The surface that this 64-residue minibinder covers on its target, a bacterial DUF6194 domain-containing protein, is built mostly of loops. A stretch rich in glycine and proline, a polar loop and several aromatic side chains all contribute, along with part of a helix. All structures and binding outcomes here are computational estimates, and none has been measured.

Target sequence: MRPDDGPGAGDTFFIYDPERDLPDNKQMPFATIVTKDYGDFDNLSKLDRDGVYRLNIGVSRETFRTLFPTDTEHDFAAFDTLMPHPVYAPQSWVSVLNPSEPTFESAKPLLAEAYQRAARRVN

Starting binder sequence: MEKVLREAEKRGYKFRLVRVEDEFGVYAVHEATRPDGSVKAYPFPATTNLDLAFEEFIKLWFKR

Co-folded model of the target and the binder:
Amino acid sequence: MRPDDGPGAGDTFFIYDPERDLPDNKQMPFATIVTKDYGDFDNLSKLDRDGVYRLNIGVSRETFRTLFPTDTEHDFAAFDTLMPHPVYAPQSWVSVLNPSEPTFESAKPLLAEAYQRAARRVN
Amino acid sequence: MEKVLREAEKRGYKFRLVRVEDEFGVYAVHEATRPDGSVKAYPFPATTNLDLAFEEFIKLWFKR
């Protein structure tokens, strides 16, 4: 049942819940790693390719607008490129497919921000 | 507050998509109630693609 039923099988959800007491409906991830497409809902990154994954990070509106101050076209299937999340950009989520080491280093501050924002919500 | 946006039943499961607005903002909660009555809920960022999101959530519960 658990690994094979429900959403997120094969995906990783990063949740701030240090006391392990948040109810299910409050366990909002601040970052995720997704390894597959979700039908027509989320399929622009072409994640159904072997070895492809997308790191997604929930940042603040201010950070999002700093990163992406203008509307531009993005190739959502491109690797190693930080970009707006194909579905959740309106909620200030960003994404990167298969980041190289330098790109991941540049994403670490975003992960730290997302973590701290999640911690403030819980506390 | 909470507002149920979609409901469905399939293969003994009950599914709900609920919009929540609270001190953390506006987000969506997908709920599945298993045939034994146990409930699992998953919060996600809000989206305008409600039918697609709900359909994909339901699909994830069923395997061949």

The binder lays its fourth strand along target Asp24, Asn25, Gln27 and Met28, and its helix over target Pro7, Tyr38 and Phe41. Each variant is made by mutating the template, the best binder so far.

Proline 45 to leucine, in the fourth strand, is predicted to strongly disfavor binding. The proline nestles against target Tyr88, Gln91 and Trp93, whereas the leucine variant cannot be placed reliably. A compact, rigid ring probably suits this aromatic patch better than a longer, branched side chain.

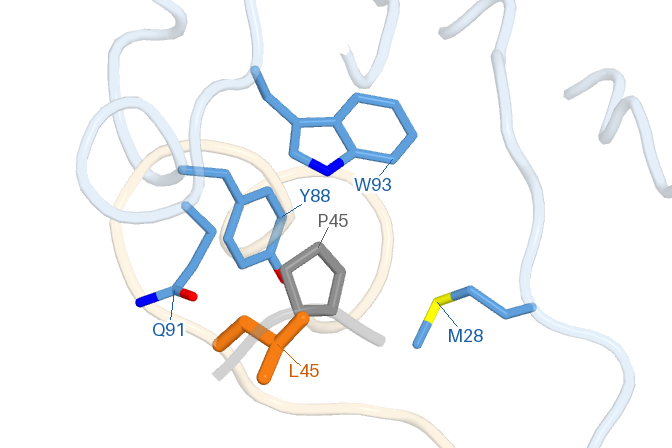
Proline 45 to leucine, overlaid on the template's pose, with the old side chain gray, the new one orange and target Met28, Tyr88, Gln91 and Trp93 blue. Here and below, any dashes link polar atoms that lie close in one sampled model; the text goes by what most predictions agree on, which may be fewer bonds.

The tyrosine 27 to aspartate variant is a weaker predicted binder than the template. From the third strand, tyrosine hydrogen-bonds to target Lys26 and rests on Met28. With aspartate, no dependable binding mode emerges. Its charge might suit the lysine, but it offers the methionine little nonpolar surface.

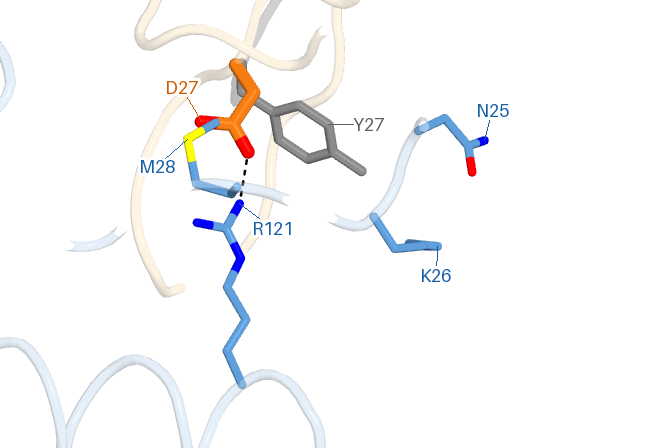
Tyrosine 27 to aspartate, with target Asn25, Lys26, Met28 and Arg121.

Modelling suggests that phenylalanine 24 to leucine enhances recognition, and this variant becomes the template. Either loop residue lies against target Arg121, so that contact does not explain the gain. Elsewhere, binder Tyr42 gains a hydrogen bond to the backbone of target Asp5, while binder Glu56 loses one to target Gly39, suggesting a shift in seating.

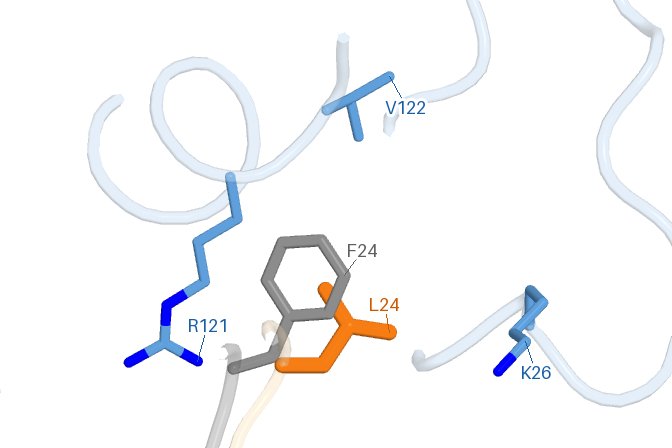
Phenylalanine 24 to leucine, with target Lys26, Arg121 and Val122.

Predicted binding by the phenylalanine 57 to arginine variant falls far behind the template's. The phenylalanine projects from the binder's helix onto target Pro7, Tyr38 and Phe41. Arginine leaves the complex uncertain, plausibly because burying a charge among these rings is costly.

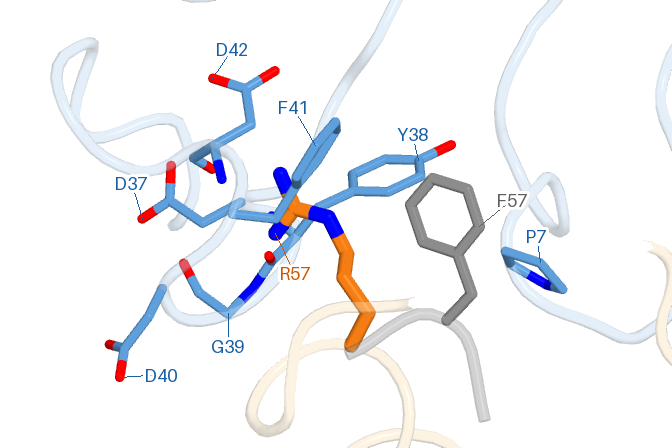
Phenylalanine 57 to arginine, overlaid on the template's pose, with target Pro7 and Asp37 through Asp42.

Phenylalanine 44 to tyrosine, in the fourth strand, is predicted to favor binding and is carried forward. Phenylalanine leans on target Tyr88, while tyrosine only grazes that residue and Met28. The added hydroxyl makes the ring more polar, but the contacts do not account for the improvement.

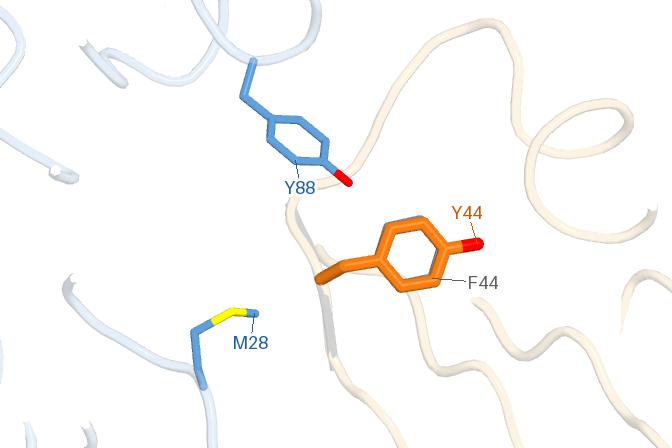
Phenylalanine 44 to tyrosine, with target Met28 and Tyr88.

The alanine 46 to serine variant is expected to bind much more weakly than the template. Both loop residues hydrogen-bond through their backbone to target Gln91. Farther away, binder His30 loses contact with target Pro7, and binder Tyr42 with target Pro3 and Gly8, so the penalty may be indirect.

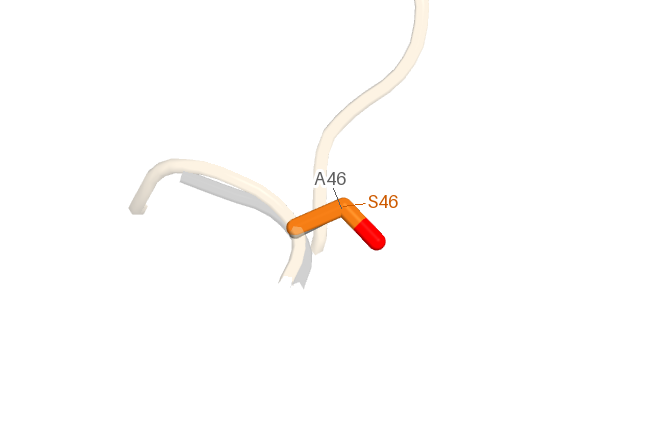
Alanine 46 to serine, with no target residue near enough to be drawn.

Modelling suggests that aspartate 22 to asparagine greatly hinders recognition. The second-strand aspartate forms a salt bridge with target Lys26, whereas the neutral amide merely brushes Met28. The hydrogen bonds from binder Tyr27 to target Lys26 and from binder Ala46 to target Gln91 also disappear. This particular template appears to depend on that group of polar links.

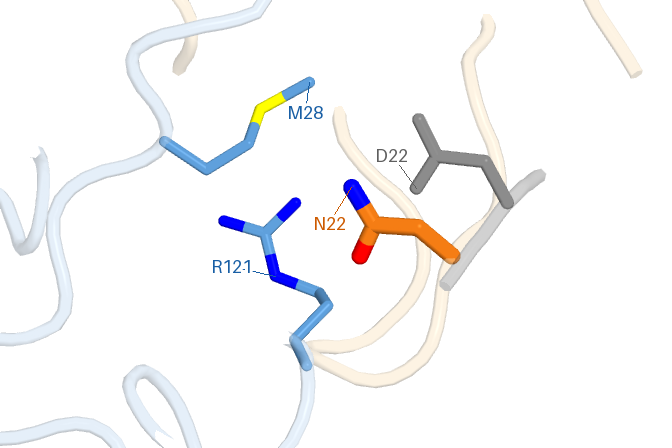
Aspartate 22 to asparagine, with the template overlaid on the new pose beside target Met28 and Arg121.

Computed binding by the proline 43 to asparagine variant surpasses the template's, and the mutation is kept. Asparagine preserves the fourth strand's packing against target Asn25, Gln27 and Met28 and adds hydrogen bonds to the target backbone at Asp24 and Gln27. Proline cannot donate hydrogen bonds, which may explain the advantage. Neighboring binder Tyr44 also gains contact with target Phe13 and a hydrogen bond to target Tyr38.

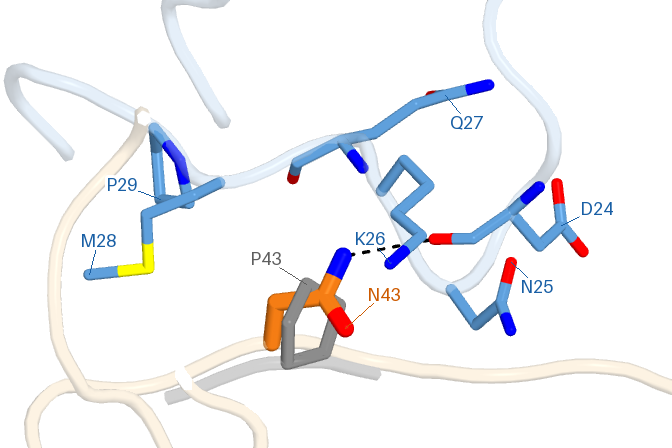
Proline 43 to asparagine, with target Asp24 through Pro29.

Tyrosine 42 to tryptophan, on the same strand, has a neutral influence on predicted binding, so the template stands. Both residues hydrogen-bond to the backbone of target Asp5 and cover Pro7, Gly8 and Phe13. The larger ring exchanges target Gly6 for Ala9, apparently an even trade.

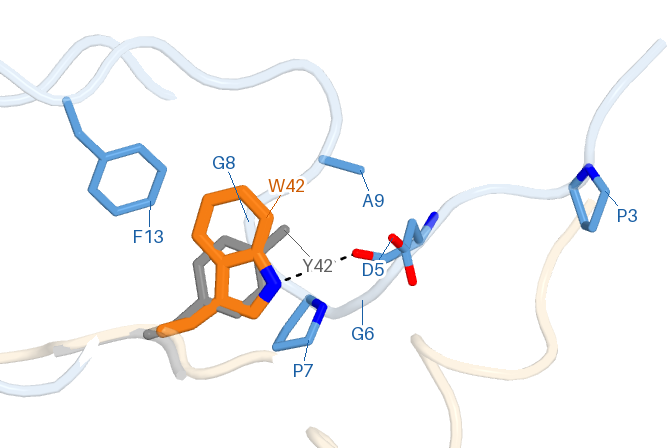
Tyrosine 42 to tryptophan, with target Pro3, Asp5 through Ala9, and Phe13.

The arginine 34 to methionine variant is a far weaker predicted binder than the template. Arginine reaches from the third strand to form a salt bridge with target Asp5, and without it no convincing complex is found. Methionine retains much of the length, which points to charge as the missing property.

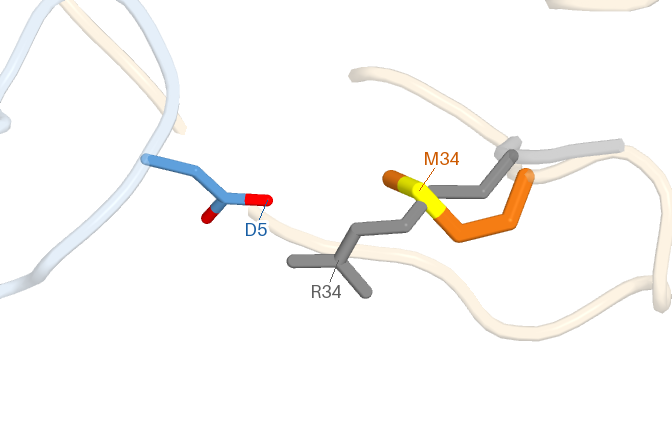
Arginine 34 to methionine, overlaid on the template's pose, with target Asp5.

Modelling suggests that aspartate 22 to asparagine together with tyrosine 42 to tryptophan enhances recognition, and both enter the template. The salt bridge to target Lys26 again gives way to a glancing contact with Met28. Tryptophan keeps the tyrosine's contacts, this time including target Gly6, and adds Ala9. Binder Val20 now meets target Met28, and binder Leu24 reaches target Arg117 and Ala118, although its backbone hydrogen bond to Arg121 is lost.

Separately, the first mutation is very harmful in an earlier template and the second is neutral. They may cooperate, or the intervening arrival of binder Asn43 may make the salt bridge dispensable. Neither can be credited alone.

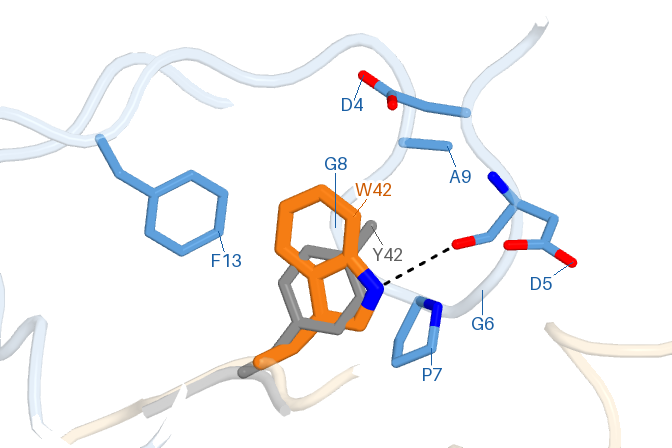
Tyrosine 42 to tryptophan in the double variant, with target Asp4 through Ala9 and Phe13.

Predicted binding by the valine 29 to arginine variant resembles that of the template, which is retained. Either third-strand side chain rests against target Asn25. Binder Glu2 gains a hydrogen bond to that residue, but binder Lys40 loses its salt bridge to target Asp24, and binder Leu24 leaves target Arg117 and Ala118. These changes may cancel.

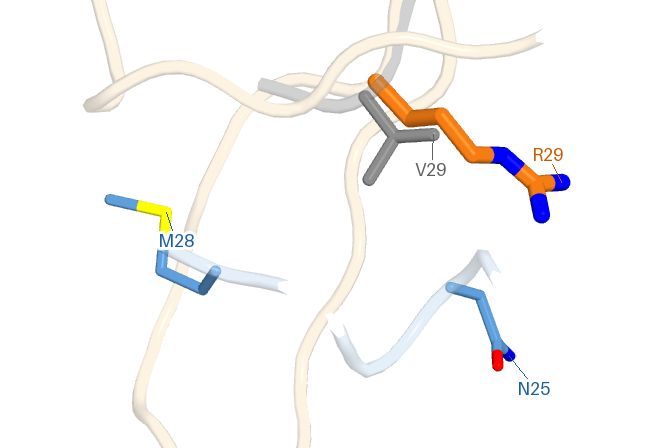
Valine 29 to arginine, with target Asn25 and Met28.

Valine 39 to isoleucine, in the fourth strand, has essentially no influence on computed binding and is not adopted. Both residues only skim target Asp24, so the extra carbon presumably finds little to engage.

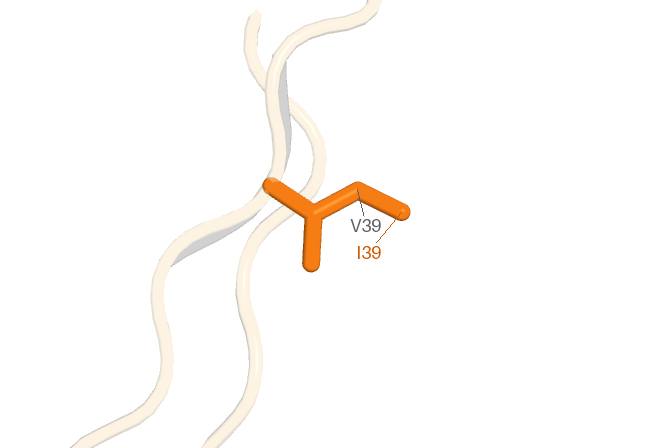
Valine 39 to isoleucine, with no target residue near enough to be drawn.

The lysine 40 to tyrosine variant is expected to be a much weaker binder than the template. The fourth-strand lysine pairs with target Asp24, while the tyrosine variant has no well-defined placement. A bulky neutral ring seems a poor substitute for a flexible cation beside this carboxylate.

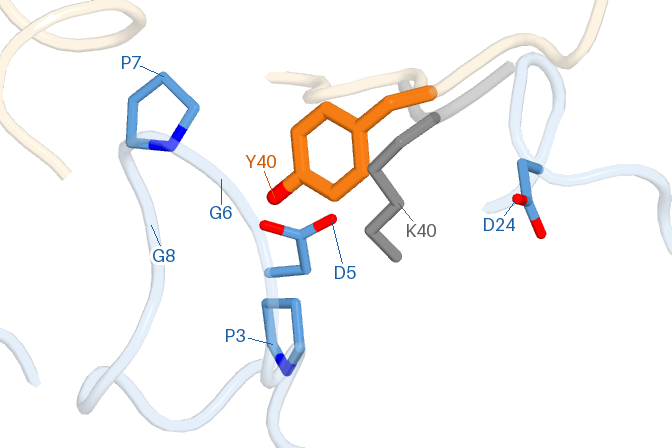
Lysine 40 to tyrosine, with target Pro3, Asp5 through Gly8, and Asp24.

Modelling suggests that tryptophan 42 to glutamine combined with asparagine 43 to valine severely hinders recognition. Glutamine keeps only target Phe13, releasing the stretch from Asp5 to Ala9. Valine lies against target Asn25, Gln27, Met28 and Pro29 but lacks the asparagine's hydrogen bonds to the target backbone. Binder Lys40 also switches from target Asp24 to Asp5. Lost aromatic coverage and lost hydrogen bonding may both matter, but their effects cannot be separated.

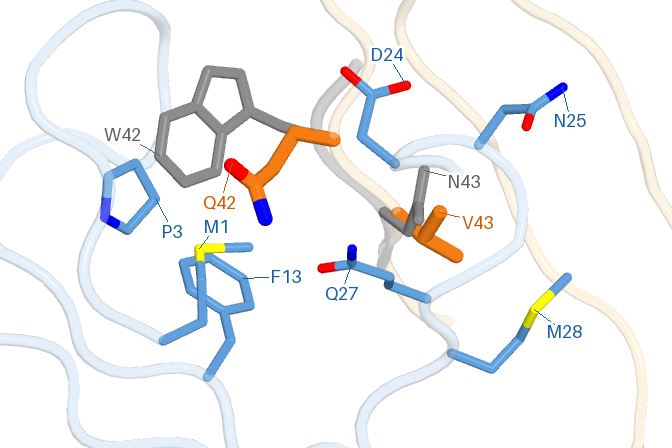
Tryptophan 42 to glutamine and asparagine 43 to valine, with target residues including Phe13, Asp24, Asn25, Gln27 and Met28.

Predicted binding by the phenylalanine 57 to methionine variant trails the template's by a wide margin. Without the ring against target Pro7, Tyr38 and Phe41, the binder again cannot be positioned with confidence. Because methionine is nonpolar, charge alone cannot explain both losses at this position, and the flat aromatic shape is the likelier requirement.

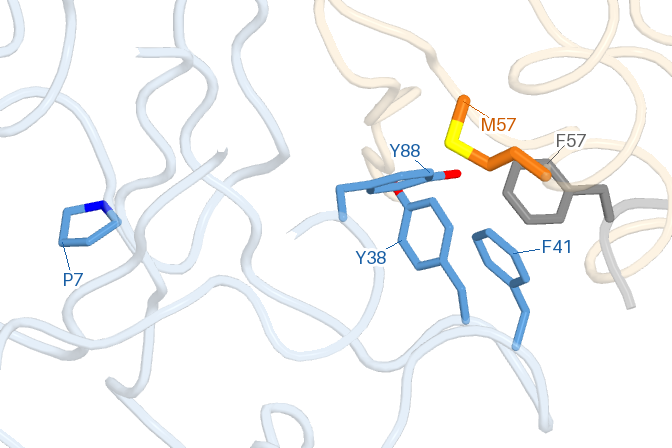
Phenylalanine 57 to methionine, with target Pro7, Tyr38, Phe41 and Tyr88.

The best design overall carries aspartate 22 to asparagine, phenylalanine 24 to leucine, tyrosine 42 to tryptophan, proline 43 to asparagine and phenylalanine 44 to tyrosine. Its interface is modelled with confidence, and its predicted binding is far better than that of the starting design.

Final binder sequence: MEKVLREAEKRGYKFRLVRVENELGVYAVHEATRPDGSVKAWNYPATTNLDLAFEEFIKLWFKR

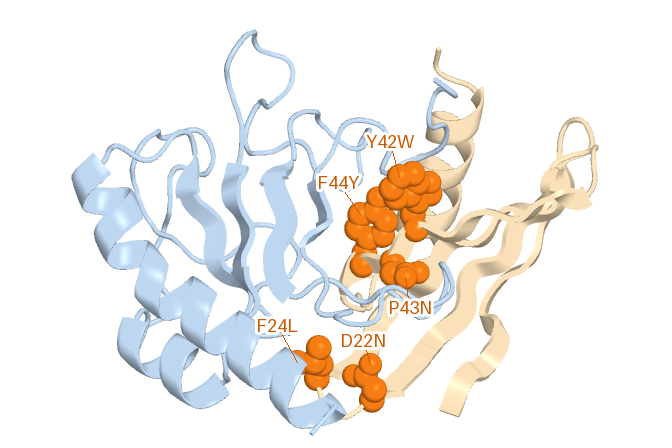
The final complex, with the target pale blue, the binder pale orange and the side chains that differ from the start as orange spheres.

The predictions favor a binder that holds this target with both its fourth strand and its helix. On the strand, they favor an aromatic residue at position 42 over the target's glycine-rich loop, asparagine at 43 for hydrogen bonds to the target backbone, tyrosine at 44, and proline at 45 against target Tyr88 and Trp93. On the helix, they favor phenylalanine at 57 among target Pro7, Tyr38 and Phe41.

Around this core, the preferred binder has positive side chains at 34 and 40 facing target Asp5 and Asp24, along with leucine at 24, tyrosine at 27 and alanine rather than serine at 46. Binder positions 29 and 39 tolerate the mutations tried, while asparagine at 22 is favored only in the design that also has Trp42 and Asn43. The predictions argue against replacing the rings at 27, 45 or 57 with open-chain side chains, removing either positive charge, or giving up the aromatic at 42 and the amide at 43 together.